# Side-chain recognition between a minibinder and a single-stranded DNA-binding protein

The target was single-stranded DNA-binding protein from Eubacteriales.

Target sequence: MNNITLIGRLINNPELNFIGESNNAVTSFTIAVSRNYKNKIGIVESDFIRIEFWGKRAEICAQYIQKGKLVAIEGSIRTDRYETSEGSYKYKTWVLGNEIKFLDHNKSSDKKYYESPQIFNESNESTSTNISDEELTF

Starting minibinder: QEEYDEDENILEYLYEQFMEVLEDRKKKGGDGPDEELEREILRAFEKNIMNALDMDFDDETFLRFLKKFLKLLKKKQ

Folding the sequences together gives this model.
């Protein structure tokens, strides 16, 4: 079993790339995950965790998240060893993202909080449903 | 290449966090700098850098990084 759940803020804008013959999308970024305490001078230490998303979610991430955004990420820990051009080995550890949730307030839409959620369409997702990009990101 | 970009992103984040702490302290302190407090903050920031960048820093790369950071601190005074 390999599962991890993280809440943190992006320290950089996501980087979208397309890889391989199938032109598969990959988006990568790093989040800062705060520890639960301040040290004696009031600084909260953070862990910095590299995240990758693939496919459609990669494209959604690149479109909707940016540096400073607060996100919740569910995925799995991946490790790999690779050889540098000098012949030495390096190791990397990252999270392969499965799900992402955007946790920041959307100040541009105060009334959206009031009239959301979309509970009225509980069962019937019609083909003419005007699903906004917000619903896709959430 | 991408490793250096990630280190710079981490450094920038830590610098911004450090500047927020300094600015908050100045608002509450009111007077000139507290040299002992600044030294403690700098050591905590240095510790955060060392923990966050668990890399094989050669001495030159680390010195360049530290010089950039010190210039940023000096500029904000």
């Amino acid at each position: 079993m390999n599962n991890i759940t993280l809440i943190g803020r992006l320290i950089n804008n996501p980087e979208l790339n397309f890889i391989g013959e199938s032109n598969n999308a990959v988006t990568s970024f790093t989040i800062a995950v705060s520890r639960n305490y301040k040290n004696k001078i009031g600084i909260v230490e953070s862990d910095f965790i590299r995240i990758e998303f693939w496919g459609k979610r990669a494209e959604i991430c690149a479109q909707y998240i940016q540096k400073g955004k607060l996100v919740a990420i569910e995925g799995s820990i991946r490790t790999d060893r690779y050889e540098t051009s000098e012949g030495s080995y390096k190791y990397k550890t990252w999270v392969l993202g499965n799900e992402i949730k955007f946790l920041d307030h959307n100040k541009s839409s105060d009334k959206k909080y009031y009239e959301s959620p979309q509970i009225f369409n509980e069962s019937n997702e019609s083909t003419s449903t005007n699903i906004s990009d917000e619903e896709l990101t959430f | 290449q991408e490793e250096y970009d990630e280190d710079e992103n981490i450094l920038e984040y830590l610098y911004e966090q450090f500047m927020e702490v300094l600015e908050d302290r100045k608002k509450k302190g009111g007077d000139g700098p507290d040299e002992e407090l600044e030294r403690e903050i700098l050591r905590a920031f240095e510790k955060n850098i060392m923990n966050a960048l668990d890399m094989d820093f050669d001495d030159e790369t680390f010195l360049r990084f530290l010089k950039k950071f010190l210039k940023l601190l000096k500029k904000k005074q």

All structures and effects on binding described here were computed, not measured in an experiment.

## The binder's first helix

Trial 1 changed binder Glu3 to Arg, Glu16 to Trp and Gln17 to Trp, and ranked worse than the start. It reversed a loop charge and put large aromatic rings on helix 1. Neither design could be placed reliably on the target, so contacts could not explain the loss.

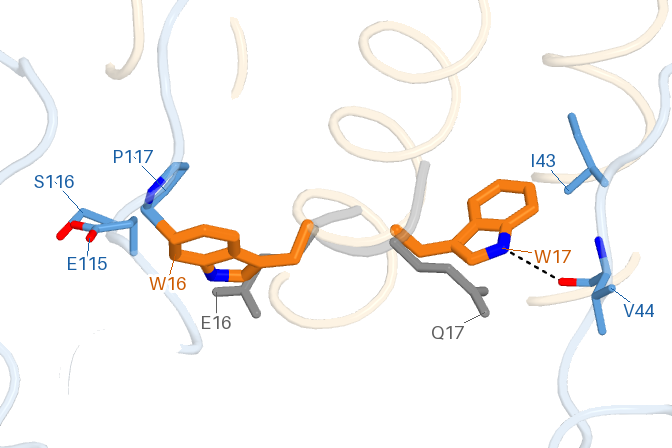
Glu16 to Trp and Gln17 to Trp near target Ile43 and Val44, with the old binder overlaid on the new pose, old side chains gray, new ones orange and target residues blue. Here and below, any dashes link polar atoms that lie close in one sampled model; the discussion ignores those that don't recur across predictions.

In trial 2, Ile10 to Phe, Tyr13 to Thr and Leu14 to Trp gave a predicted loss. Helix 1 gained rings at two aliphatic positions and lost one at position 13, and the binding mode remained uncertain.

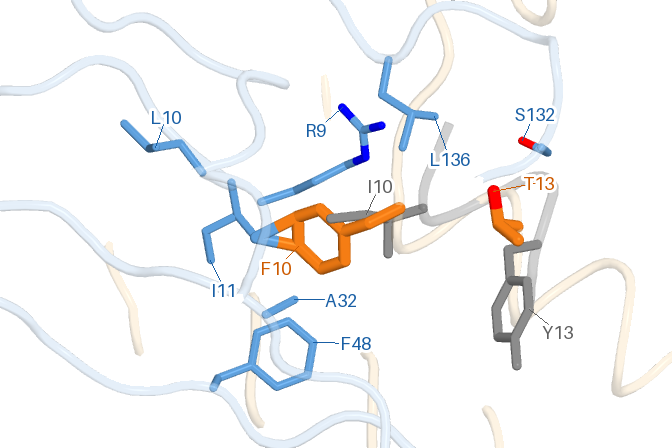
Ile10 to Phe and Tyr13 to Thr, overlaid in the new pose near target Ile11, Ala32 and Phe48.

Trial 3 combined Glu6 to Gly, Glu12 to Ser and Val21 to Ala, and predicted binding was weaker. All three shortened side chains. Glycine may also have loosened the helix, but there were no dependable contacts to interpret.

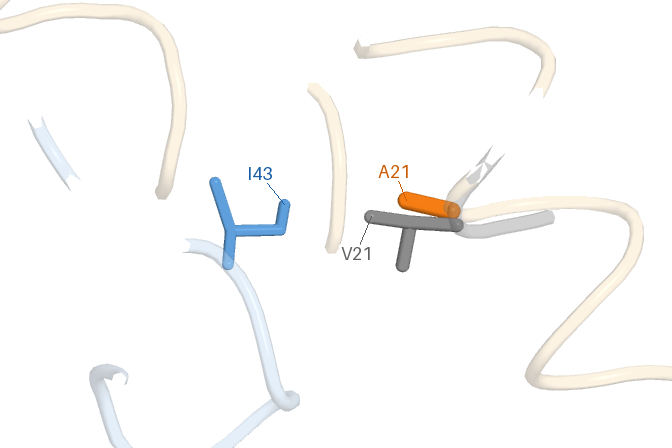
Val21 to Ala, overlaid in the new pose beside target Ile43.

Tyr13 to Trp, Gln17 to Trp and Arg25 to Ile, in trial 4, were predicted to be damaging. A bulkier, more hydrophobic helix 1 still found no definite place on the target.

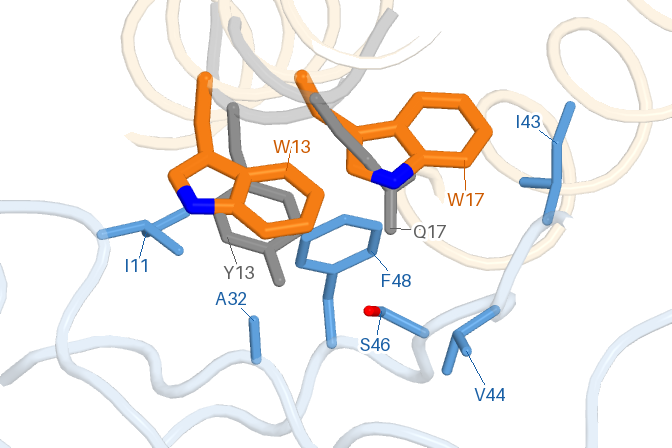
Tyr13 to Trp and Gln17 to Trp near target Ile11, Ile43 and Phe48.

## Helix 2 alongside helix 1

Trial 5 changed binder Ile41 to Val and ranked about the same. Removing one carbon from this helix 2 residue preserved its branched, nonpolar character and left the binding mode unresolved.

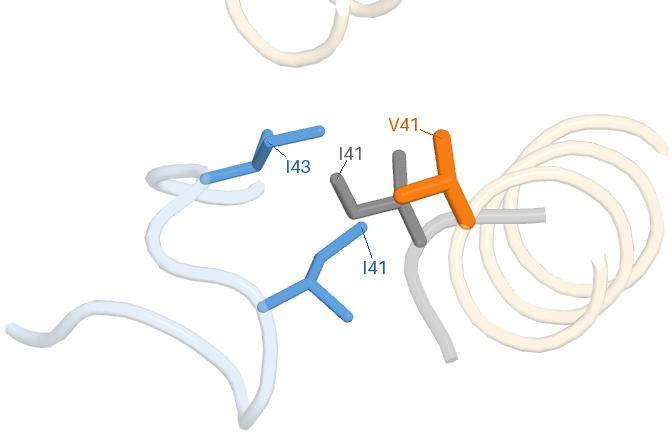
Binder Ile41 to Val beside target Ile41 and Ile43.

With Glu12 to Asp, Glu16 to Leu and Ala44 to Val, trial 6 was expected to yield a weaker binder. Aspartate and valine suit helices less well than the residues they replaced, a possible cost, though no reliable contacts were available. The starting sequence remained the working design.

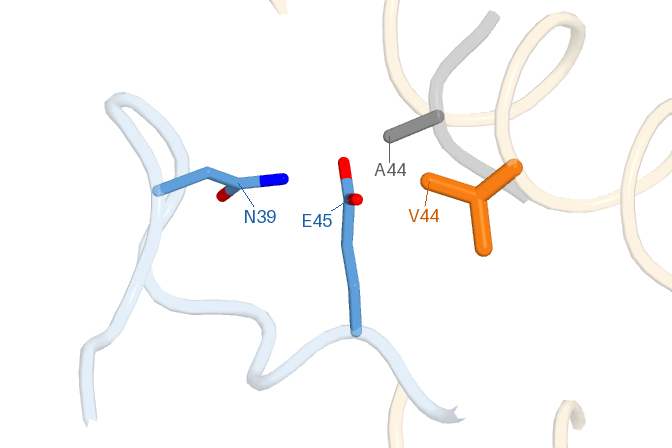
Ala44 to Val, overlaid in the new pose near target Asn39 and Glu45.

Trial 7 introduced Leu14 to Ile, Phe18 to Tyr and Asn51 to Arg. It ranked far better and became the working design, now with a well-defined position on the target. On helix 1, Ile14 rested against target Phe48, while Tyr18 lay against target Ile43 and hydrogen-bonded to target Asn39, a bond that a phenylalanine side chain could not offer.

On helix 2, Arg51 formed salt bridges with target Glu45 and Asp47 and a hydrogen bond to the backbone of target Ser46. It also pressed against target Arg35, where the nearby acids plausibly offset the repulsion between like charges. Because the edits arrived together, none could be credited alone.

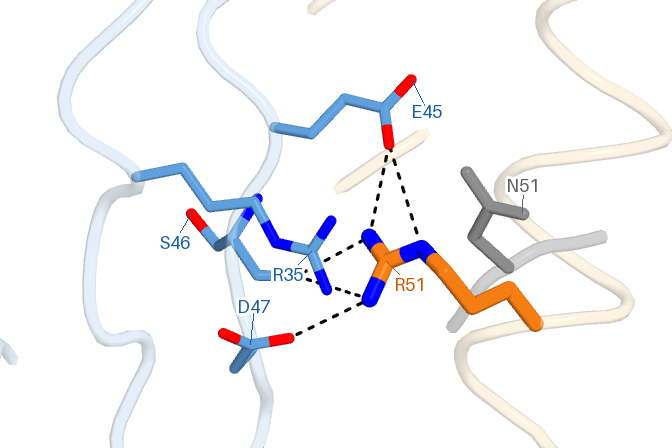
Asn51 to Arg among target Arg35, Glu45, Ser46 and Asp47.

## Nonpolar surfaces around target Ile43 and Phe48

In trial 8, Ile14 to Val, Val21 to His and Glu40 to Asp were predicted to be tolerated, with little change in rank, and were not kept. Val14 still met target Phe48, and position 40 remained marginal. Where Val21 had touched target Ile43, His21 also reached target Gly42 and Ile41, hydrogen-bonding to the latter's backbone. Binder Glu2 gained a salt bridge with target Arg50, yet the added contacts brought no net predicted gain.

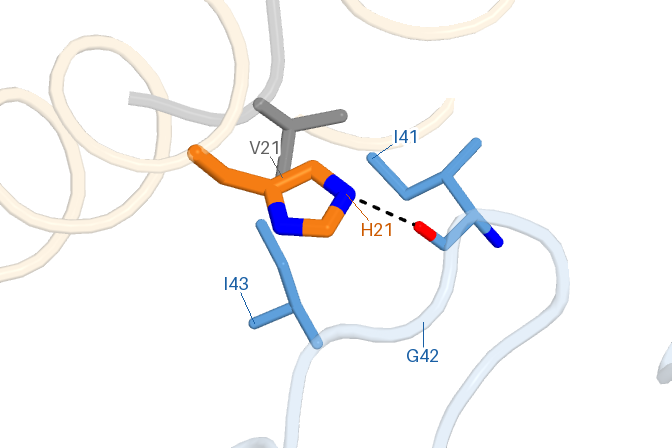
Val21 to His beside target Ile41, Gly42 and Ile43.

Trial 9 made the edits Ile10 to Glu, Tyr13 to Leu and Ala52 to Met, for a large predicted loss. All three original residues had contacted target Phe48, with Ile10 and Tyr13 also covering target Ile11, and Tyr13 reaching target Ala32. The variant had no reliable placement. A buried charge, a lost ring or crowding at position 52 could each have disrupted this nonpolar cluster.

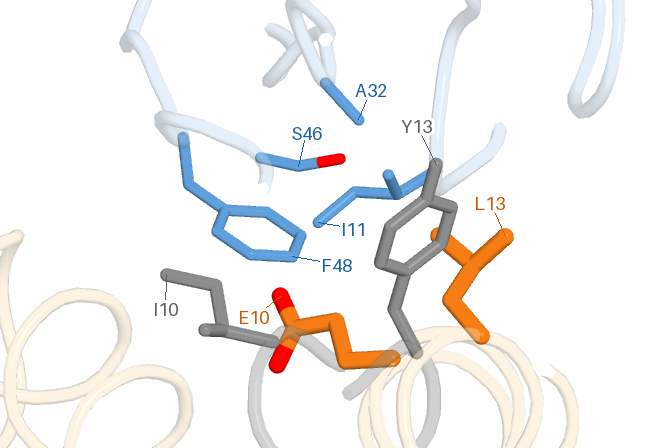
Tyr13 to Leu and Ile10 to Glu near target Ile11, Ala32 and Phe48.

At the same positions, trial 10 tested Ile10 to Asp, Tyr13 to Trp and Ala52 to Glu, and ranked far worse. The binding mode again became uncertain, although position 13 stayed aromatic. Carboxylates are costly to strip of water and probably made poor partners for target Phe48.

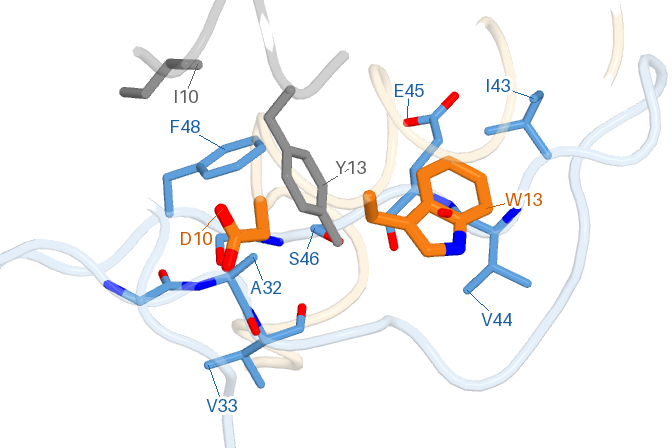
Tyr13 to Trp and Ile10 to Asp, laid onto the earlier pose near target Ala32 and Phe48.

## The target loop from Asn39 to Ile43

Val21 to Phe, alone in trial 11, was predicted to be advantageous and entered the working design. Valine had reached only target Ile43, whereas the ring spanned target Ile41 and Ile43, probably burying more nonpolar surface. Elsewhere, binder Arg25 lost its hydrogen bond to the backbone of target Ile41, and binder Glu2 gained the salt bridge with target Arg50 also seen in trial 8.

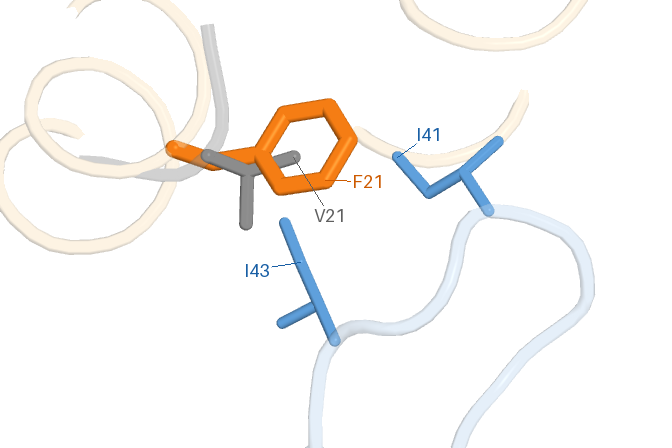
Val21 to Phe, overlaid in the new pose beside target Ile41 and Ile43.

Trial 12 changed Tyr18 to Glu, and predicted binding was far weaker. Tyrosine had hydrogen-bonded to target Asn39 while lying against target Ile41 and Ile43. With glutamate, the complex was no longer well defined. This single edit suggested that the site needed a nonpolar body beneath its polar tip, or could not accept a negative charge.

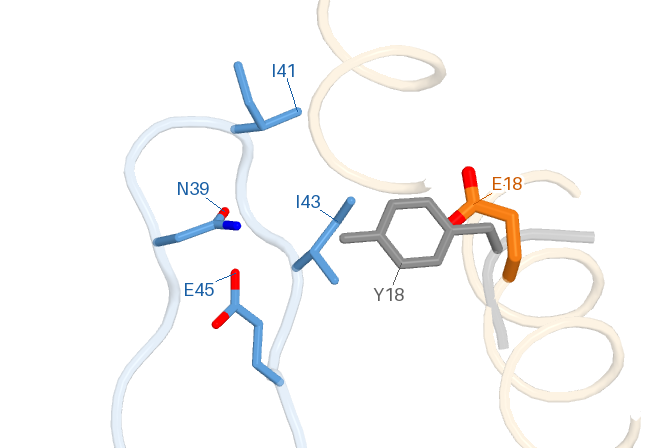
Tyr18 to Glu near target Asn39, Ile41, Ile43 and Glu45.

Trial 13 combined Glu6 to Lys, Ile14 to Val and Tyr18 to Gln, and ranked far worse. Glu6 had hydrogen-bonded to target Thr30 and paired with target Arg50, which lysine would tend to repel. Glutamine, though neutral, lacked the ring that had covered the target's loop isoleucines. The variant could not be placed reliably, but Val14 seemed the least likely culprit, having been tolerated among the edits of trial 8.

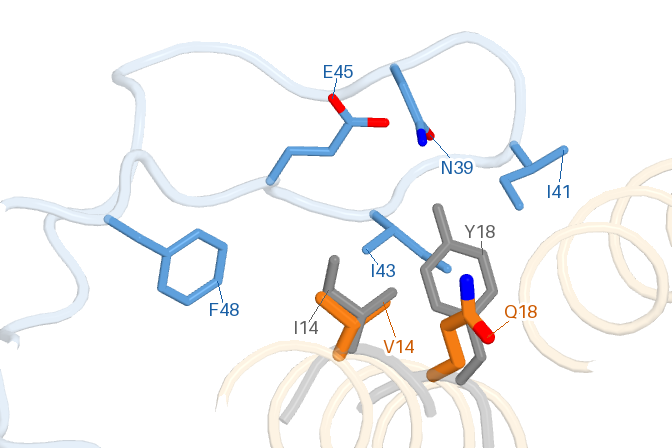
Tyr18 to Gln and Ile14 to Val near target Asn39, Ile43 and Phe48.

## The binder's N-terminal loop and other helical positions

In trial 14, Glu2 to Leu, Glu3 to Lys and Ala44 to Gly produced a large predicted loss. Leu2 removed a like charge near target Glu15 but gave up the salt bridge with target Arg50. Position 3 only grazed target Tyr82 before and after. Gly44 lost alanine's contact with target Ile41 and may have destabilized helix 2, so positions 2 and 44 both offered plausible causes.

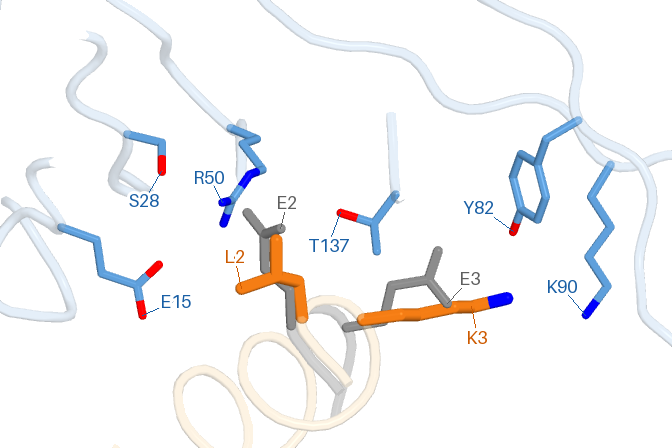
Glu2 to Leu and Glu3 to Lys near target Glu15, Arg50 and Tyr82.

Glu2 to Thr, Ile10 to Asp and Glu40 to Ile, in trial 15, were expected to make a far weaker binder. No dependable binding mode remained. Glu40 had hardly reached the target, so the likelier causes were removing a partner of target Arg50 and placing an acid where Ile10 had met target Ile11 and Phe48.

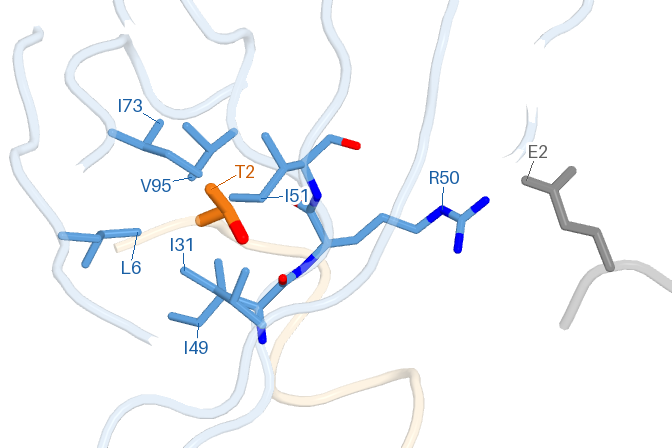
Glu2 to Thr, laid onto the earlier pose, with target Ile49, Arg50 and Ile51.

Trial 16 changed Asn48 to Thr on helix 2 and ranked worse. Asparagine had rested against target Glu45, and threonine hydrogen-bonded to it. The contacts did not explain the loss, although a β-branched residue may have suited the helix or the local space poorly.

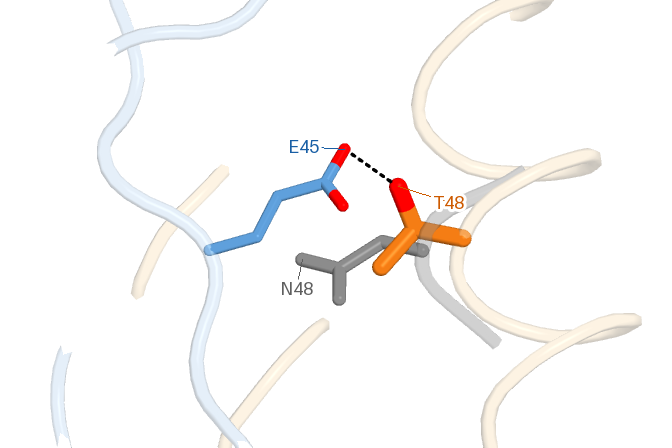
Asn48 to Thr beside target Glu45.

Trial 17 brought together Glu16 to Asp and Lys26 to Ala on helix 1 with Leu72 to Ala on helix 3. The result was a predicted gain, and all three were kept. None of these positions held a steady contact with the target before or after, so any influence was presumably indirect.

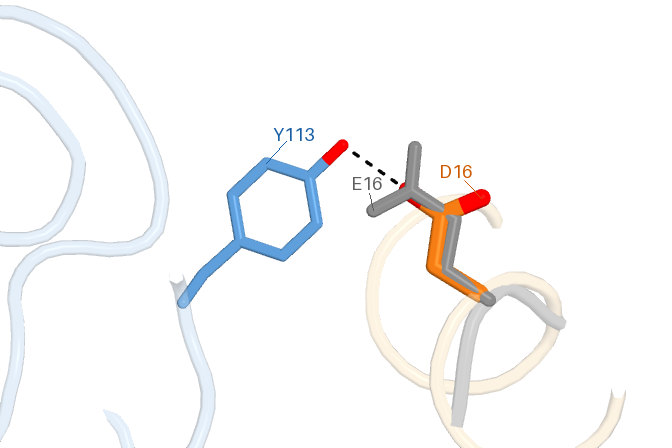
Glu16 to Asp, shown with target Tyr113.

## The interface as a whole

The best design came from trial 17 and ranked far better than the start, with a confidently predicted interface. It carried Leu14 to Ile, Glu16 to Asp, Phe18 to Tyr, Val21 to Phe, Lys26 to Ala, Asn51 to Arg and Leu72 to Ala.

Final sequence: QEEYDEDENILEYIYDQYMEFLEDRAKKGGDGPDEELEREILRAFEKNIMRALDMDFDDETFLRFLKKFLKALKKKQ

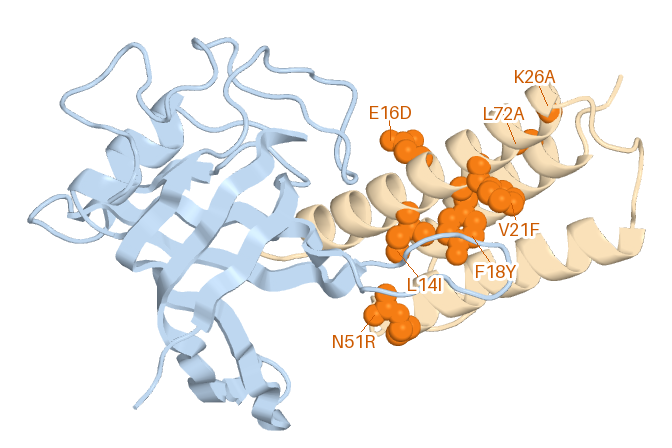
The final complex, with the target pale blue, the binder pale orange and side chains that differ from the start as orange spheres.

The predictions favored nonpolar cover for two target patches. Around target Ile11 and Phe48, this came from the binder's aliphatic Ile10 and Ile14, aromatic Tyr13 and small Ala52. At target Ile41 and Ile43, it came from the rings of Tyr18 and Phe21, supported by binder Ile41 and Ala44. Single edits gave the clearest support for tyrosine over glutamate at 18, phenylalanine over valine at 21 and asparagine over threonine at 48.

Beside these patches, the favored designs supplied polar partners: Tyr18 for target Asn39, Gln17 for the backbone of target Val44, Arg51 for target Glu45 and Asp47, and Glu6 for target Arg50. The predictions disfavored losing the ring at 18. Variants with acids at 10, larger residues at 52, lysine at 6 or glycine at 44 also ranked far worse, though those warnings rested on combined edits.